Side-chain edits in a minibinder designed against LptA

A surface built mostly from β-strands poses a chemical problem for a helical binder: charged, polar and nonpolar groups lie close together, and any water displaced from them must be replaced by a suitable partner. The target here was LptA, a lipopolysaccharide export protein of Pseudomonadota, and the binder had 68 residues. All structures and binding changes were predicted by a model, and none was measured in the laboratory.

Target sequence: MKNLRIYSVFLLIVSGSPLHSIDKPDNQQPLQIDANSIQHNDARAVTKFIGNVVLIRGDLTLKGDSLILNQTEDGLSFGRVMGSPAVFQTRRTVEDGWVKGEALELDYDERNSTFLLKGNARLVRLEKGKIKEEVSGDELSYNSDSEVYKAITEPGETRTRMTVIPKPSDE

Starting binder: QDFDFDNPEDILRYIYRIYKAMRANGESLEEFEKFMLSKARSIKDPEKKQKFLEAFVDFYEEIEEENQ

In silico complex, binder last:
Amino acid sequence: MKNLRIYSVFLLIVSGSPLHSIDKPDNQQPLQIDANSIQHNDARAVTKFIGNVVLIRGDLTLKGDSLILNQTEDGLSFGRVMGSPAVFQTRRTVEDGWVKGEALELDYDERNSTFLLKGNARLVRLEKGKIKEEVSGDELSYNSDSEVYKAITEPGETRTRMTVIPKPSDE
Amino acid sequence: QDFDFDNPEDILRYIYRIYKAMRANGESLEEFEKFMLSKARSIKDPEKKQKFLEAFVDFYEEIEEENQ
């Protein structure tokens, strides 16, 4: 029995600062992670968060069963979330716009602002609480800075499906 | 039924046996991951569920490195 330590890291919510995040990128907001246990390895610069994982950074929320967080020397993070499903959401540039994604595994690359969704991947774009676009497939990629997504399909595997919710015809 | 494993090495051995059986049947790493996470979700005892998830994450990292 080596290191059976159970940590619960509770980050205080404190809405003390009413700073609106309109003009601040998510990567400049505090990183808040809740989990049932934490195992940190200084030599590998890796931290594992296990059990009921919730990560919040600005408008970004990630949830899953586990998170493996790597830290680079320049302070940027790479995170891998696993769950059934693992999920994320983040804000879009349009007013009251959101992107929500889910998959078996989510790889977040902070340097490139990229989410890689692997395994039964689904990504939904919302405006004012209504779904405007939905994409699903084996693997999806989403860039939160450019708001571009890509479907990645291996030869011979499940096809990608995209559904666009049309606006009422006024034109 | 909950799994009554108190020894992390026993949990890892259990996970390894399932992994070998599934791979022998031609099932993918993704199918194995989905099965293991679903099994973890079925564990009602929170402490046993946590121990299972910790062992699975350790195991998955090892096999992911091997499969590149």

Each mutant was compared with the parent, the best design up to that point. The starting binder could not be placed on the target with confidence, so its residues had no assignable contacts.

The first mutant combined p.Lys34Asn in binder helix 2 with p.Gln50Thr in helix 3. It ranked lower than the parent. Both side chains became shorter, but the placement remained uncertain and offered no structural explanation.

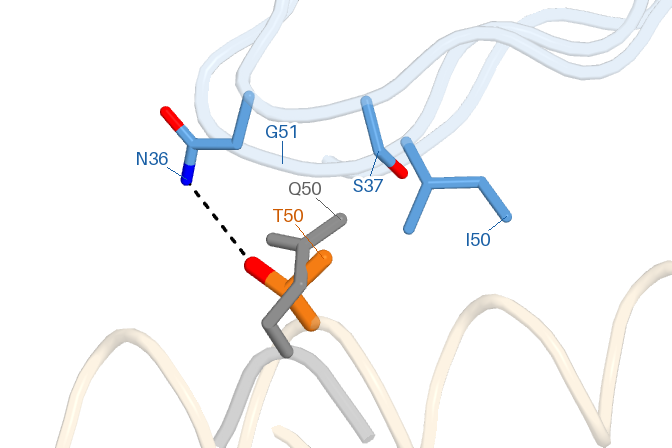
The p.Gln50Thr edit near target Asn36, Ser37, Ile50 and Gly51, with the old side chain gray, the new one orange and target residues blue. In every panel, a dashed line is a polar contact in that particular model; the description keeps to bonds found in a majority of the models.

The edit p.Glu64Lys reversed a charge on helix 3. This mutant was predicted to bind worse. It too lacked a reliable pose, so the loss could not be traced to a contact.

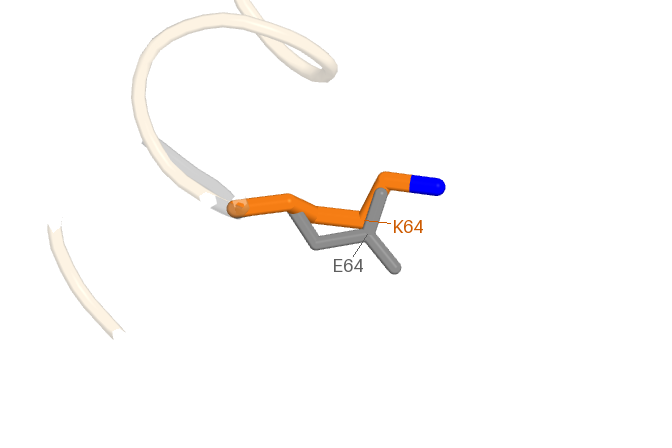
The p.Glu64Lys edit, with the old binder superposed on the new pose and no target residue near enough to draw.

Also on helix 3, p.Leu53Tyr exchanged an aliphatic side chain for a larger aromatic one. The mutant scored below the parent, and its position on the target was still unresolved.

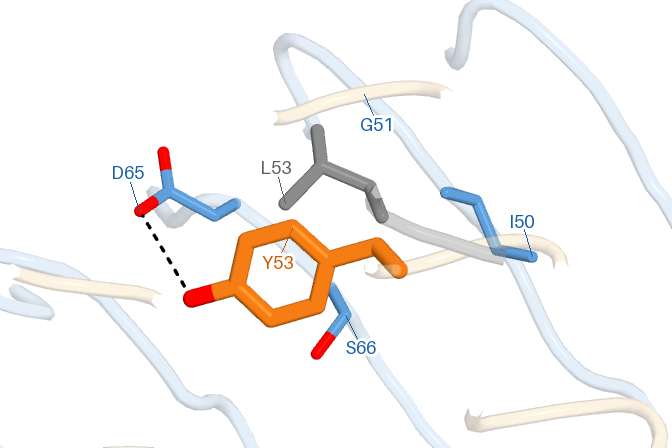
The p.Leu53Tyr edit with target Ile50, Gly51, Asp65 and Ser66.

Next, p.Leu53Met and p.Glu54Leu placed a flexible nonpolar residue on helix 3 and removed the adjacent negative charge. The modelled interaction got weaker. No dependable arrangement emerged, and the starting binder remained the parent.

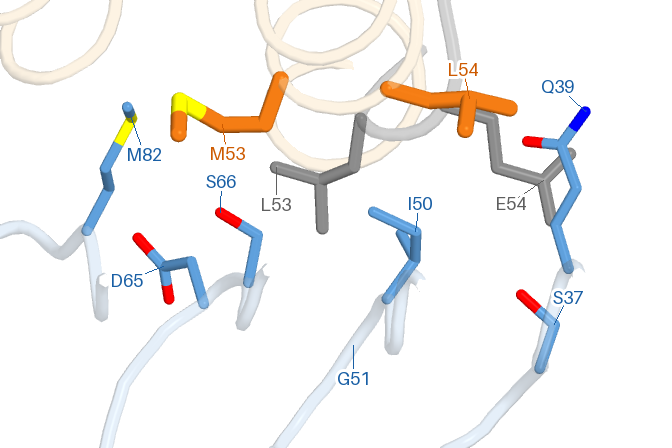
The p.Leu53Met and p.Glu54Leu edits with target residues including Ser37, Gln39, Ile50 and Met82.

The edits p.Ser38Asp in helix 2 and p.Pro46Glu in helix 3 again replaced residues with no known partners. This mutant ranked higher and became the parent. A defined pose now appeared, in which binder Asp38 hydrogen-bonded to target Ser84 and binder Glu46 grazed target Asn52. The new bond may have anchored helix 2, or replacing proline may have steadied helix 3; the two effects were not separated.

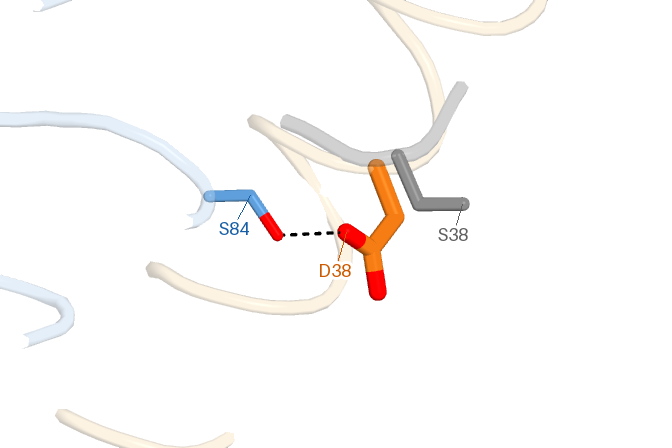
The p.Ser38Asp edit beside target Ser84.

On helix 3, p.Glu47Ile changed a residue with no persistent target contact, while p.Glu61Gln changed one that formed a salt bridge with target Lys48. The ranking was essentially unchanged, and the parent was kept. Binder Ile47 found no lasting partner, and Gln61 hydrogen-bonded to target Lys48, suggesting that a charge at position 61 was dispensable.

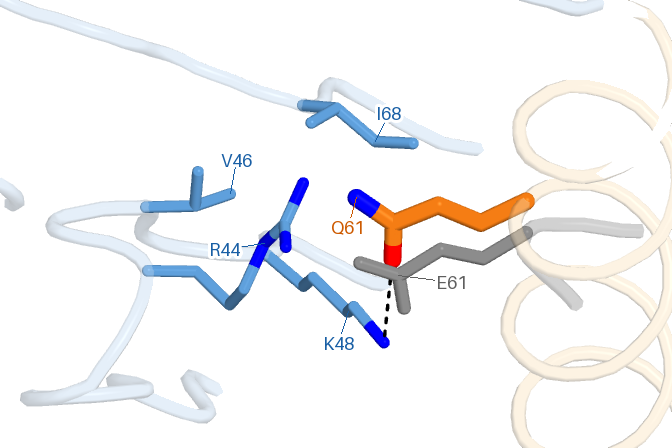
The p.Glu61Gln edit with target Arg44, Val46, Lys48 and Ile68.

The following mutant carried p.Arg41Ile and p.Glu47Gln. Binder Arg41, on helix 2, had rested against target Ser84 and hydrogen-bonded to its backbone, whereas Glu47 had no steady contact. By the model, the mutant was far less likely to bind. The defined pose disappeared. Position 41 was the likelier cause, since the short, branched side chain of isoleucine cannot donate a hydrogen bond, although that edit was not tested alone.

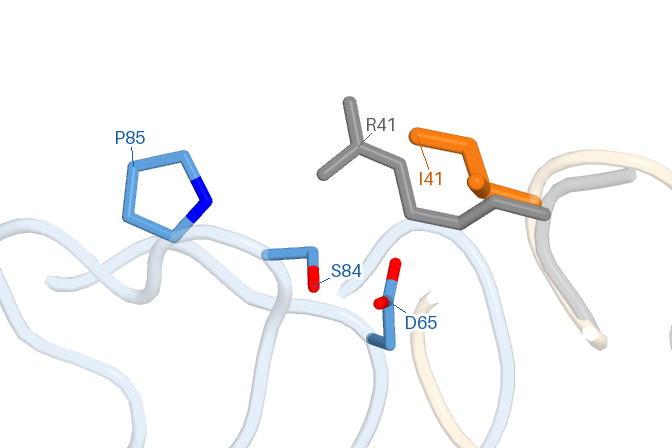
The p.Arg41Ile edit with target Asp65, Ser84 and Pro85.

Binder Arg41 was changed again in p.Arg41Gln, together with p.Glu30Asp, which shortened a helix 2 residue hydrogen-bonded to the backbone of target Gly119. The pair scored below the parent. Binder Asp30 only brushed target Leu104, and Gln41 only brushed target Asp65 and Ser84. Both backbone bonds were gone, plausibly because the shorter side chains could not reach.

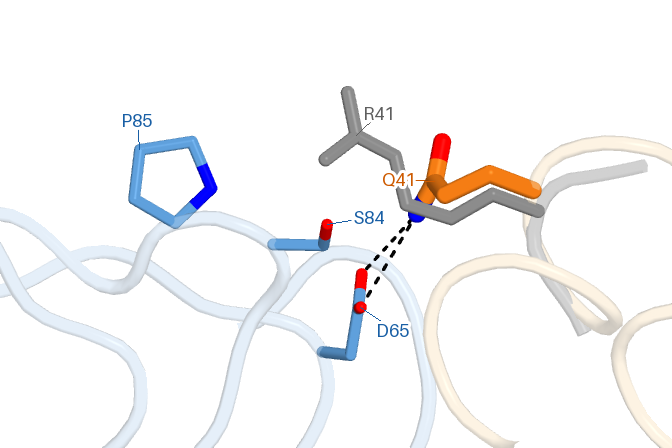
The p.Arg41Gln edit with target Asp65, Ser84 and Pro85.

Another mutant paired p.Arg41Lys, at the contact with target Ser84, with p.Glu61Leu, at the salt bridge to target Lys48. It was predicted to bind better and was carried forward. Binder Lys41 kept the positive charge but touched target Ser84 only lightly, while Leu61 packed against target Lys48 and Ile68. Elsewhere, binder Phe56 met target Met82, and binder Glu64 no longer sat close to the like charge of target Glu105. Leucine probably suited the nonpolar patch formed by the isoleucine and the lysine's hydrocarbon stem, but neither edit could be credited alone.

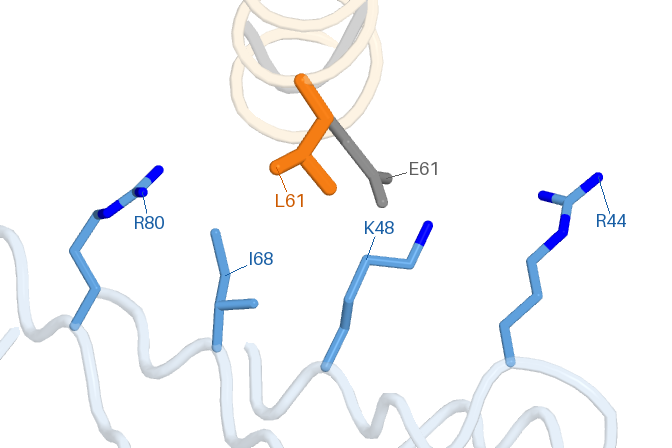
The p.Glu61Leu edit with target Arg44, Lys48, Ile68 and Arg80.

The edits p.Asp38Tyr and p.Gln50Leu altered two polar contacts. Binder Asp38 had hydrogen-bonded to target Ser84. Binder Gln50 had bonded to target Asn36, Ser37 and the Ile50 backbone, while also packing against Asn36 and Ile50. The modelled interaction weakened. The new side chains lay against the same partners without hydrogen bonds, so packing apparently failed to compensate at one or both positions.

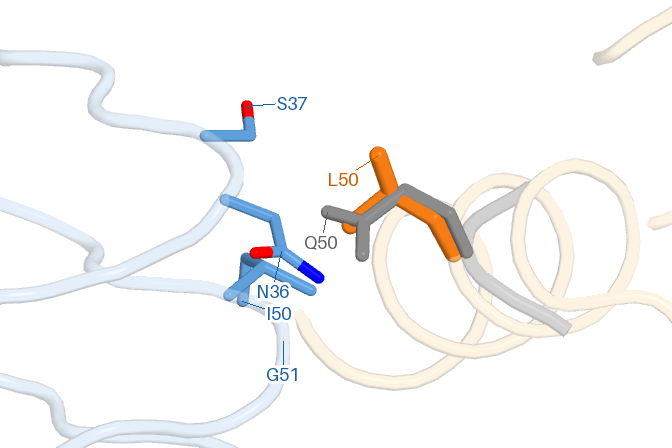
The p.Gln50Leu edit with target Asn36, Ser37, Ile50 and Gly51.

In a binder loop, p.Lys44Glu reversed the charge of a residue that made no regular contact with the target. The mutant scored about level with the parent and was not adopted. Binder Glu44 also stayed clear of the interface, which probably explained the indifference.

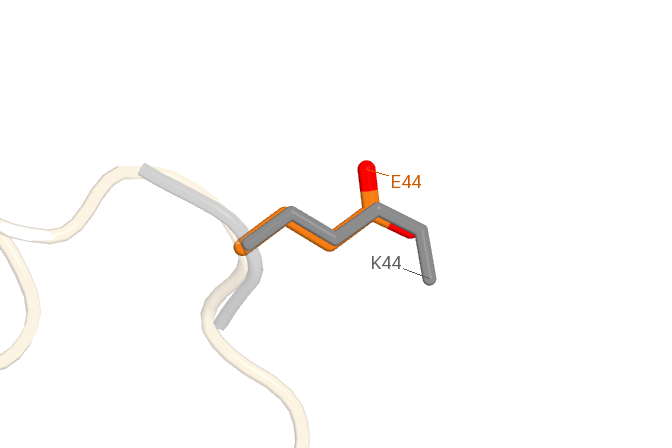
The p.Lys44Glu edit, with no target residue within drawing range.

Helix 2 then received p.Leu37Tyr and p.Asp38His. Binder Leu37 had packed against target Met82, Gly83 and Leu104, and Asp38 had bonded to target Ser84. This mutant ranked far lower. Binder Tyr37 retained the packing, reached target Asp65 and hydrogen-bonded to target Ser66, and His38 kept the Ser84 bond. However, binder Phe56 lost target Met82, and binder Tyr60 lost a hydrogen bond to target Glu105. The bulkier residues may have displaced helix 3, although the contacts did not fully explain so large a drop.

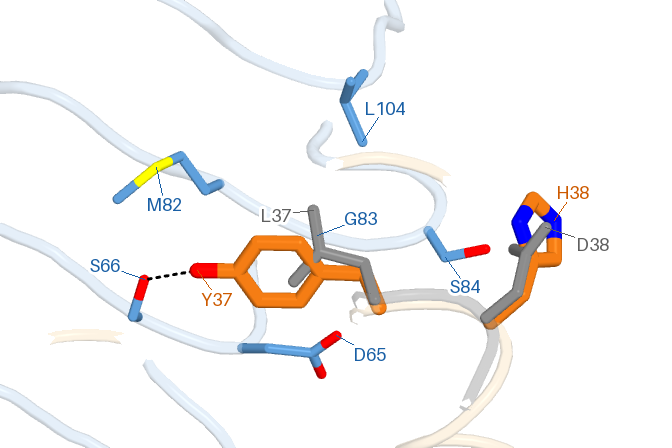
The p.Leu37Tyr and p.Asp38His edits with target Asp65, Ser66, Met82, Gly83, Ser84 and Leu104.

The single edit p.Gln50Ile removed the binder amide that bonded to target Asn36, Ser37 and the Ile50 backbone. Predicted binding hardly changed, and the parent stayed. The new isoleucine packed against target Asn36, Ile50 and Gly51. Binder Glu46 gained a hydrogen bond to target Asn52, and binder Leu53 settled against target Ile50, which may have offset the lost bonds.

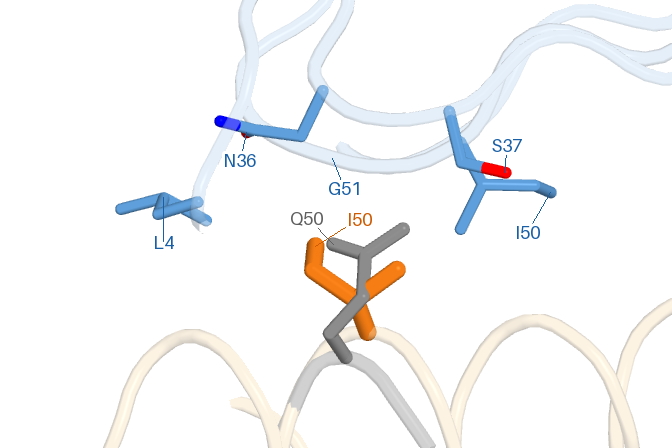
The p.Gln50Ile edit with target Leu4, Asn36, Ser37, Ile50 and Gly51.

Next, p.Glu46Pro restored the original proline where glutamate had skimmed target Asn52, and p.Val57Leu enlarged a helix 3 residue packed against target Lys48, Ile50 and Ile68. The mutant was less likely to bind, by the model. Binder Pro46 made no stable contact, while Leu57 kept the valine's partners and added target Ser66. Binder Tyr60 gained packing with target Ile68 and a hydrogen bond to target Arg80, but binder Phe56 left target Met82. Either crowding by leucine or a backbone effect of proline could have been responsible.

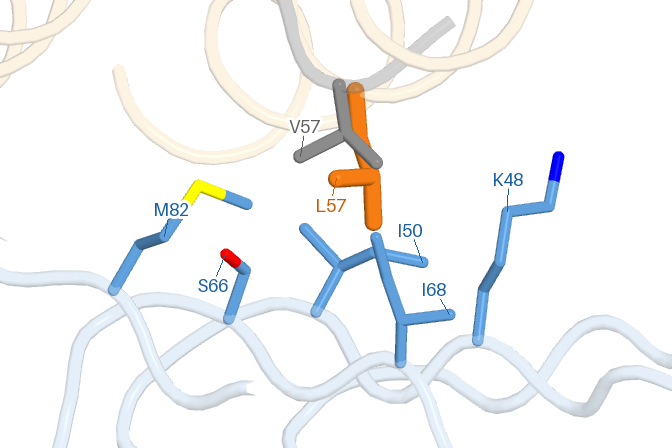
The p.Val57Leu edit with target Lys48, Ile50, Ser66, Ile68 and Met82.

On helix 2, p.Glu33Leu replaced a glutamate that packed against target Met82 and Leu104 while lying near the negative charge of target Glu105. The modelled interaction got stronger, and this mutant became the parent. Binder Leu33 kept the packing without the charge, probably relieving repulsion and better matching its nonpolar neighbours. The gain came even though binder Glu64 again approached target Glu105, and binder Phe56, Val57 and Tyr60 lost contacts with target Met82, Ile68 and Glu105, respectively.

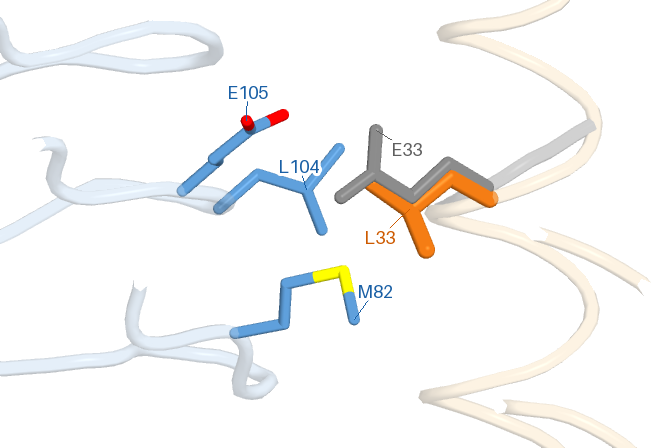
The p.Glu33Leu edit with target Met82, Leu104 and Glu105.

In this parent, p.Gln50Ile again removed the amide bonded to target Asn36, Ser37 and the Ile50 backbone. This time the mutant scored below the parent. The isoleucine packed only against target Asn36, and binder Leu33 lost target Met82, although binder Glu30, Lys41 and Leu53 gained packing with target Gly119, Ser84 and Ile50, respectively. The compensating bond to target Asn52 did not appear, suggesting that the cost of losing the glutamine depended on the surrounding interface.

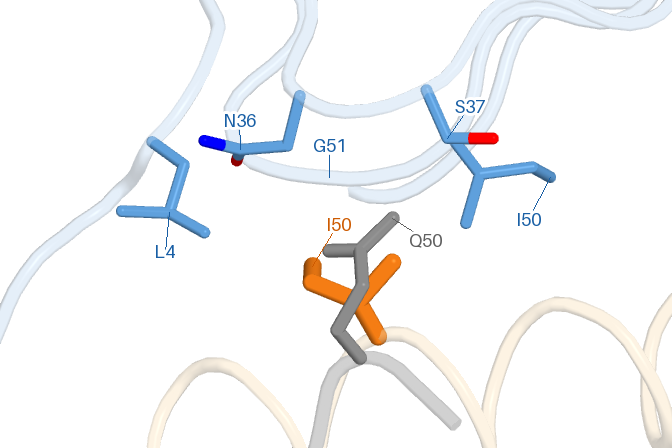
The p.Gln50Ile edit in the Leu33 parent, with target Leu4, Asn36, Ser37, Ile50 and Gly51.

The best design overall carried p.Glu33Leu, p.Ser38Asp, p.Arg41Lys, p.Pro46Glu and p.Glu61Leu. It ranked far higher than the starting binder and had a confidently predicted interface.

Final binder: QDFDFDNPEDILRYIYRIYKAMRANGESLEEFLKFMLDKAKSIKDEEKKQKFLEAFVDFYLEIEEENQ

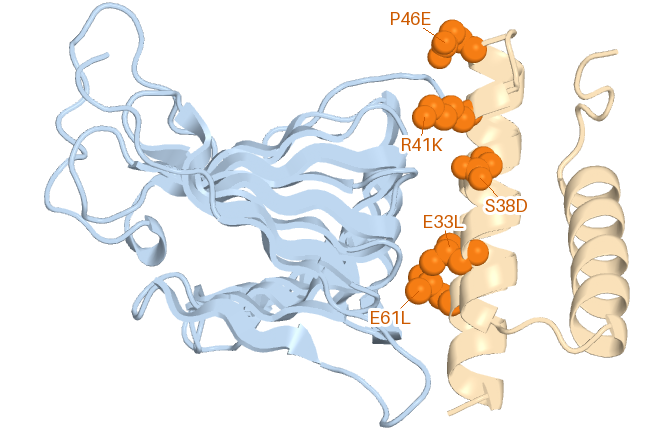
The final complex, with the target pale blue, the binder pale orange and side chains that differ from the start shown as orange spheres.

Overall, the predictions favored a nonpolar centre of moderate bulk with polar contacts around it. Binder Leu33, Leu37, Val57 and Tyr60 gathered around target Met82. Leu33 and Lys34 covered target Leu104, Val57 also met target Ile50, and Leu61 covered target Ile68. At target Ser84, the favored partners were aspartate at binder position 38 and a long, positive donor at 41, where lysine bonded to the backbone in the final model. Binder Gln50 supplied an amide for target Asn36, Ser37 and the Ile50 backbone, supported by a bond from binder Glu54 to Ser37. Binder Asp58, Glu64 and Glu65 formed salt bridges with target Lys48, Arg80 and Arg44, respectively, while binder positions 44 and 47 appeared tolerant of change.

The predictions argued against a negative charge at binder position 33 and against replacing Gln50, which never helped. On the weaker evidence of paired edits, they also disfavored rings at positions 37 and 38, shorter neutral residues at 41, and proline at 46 combined with a larger residue at 57.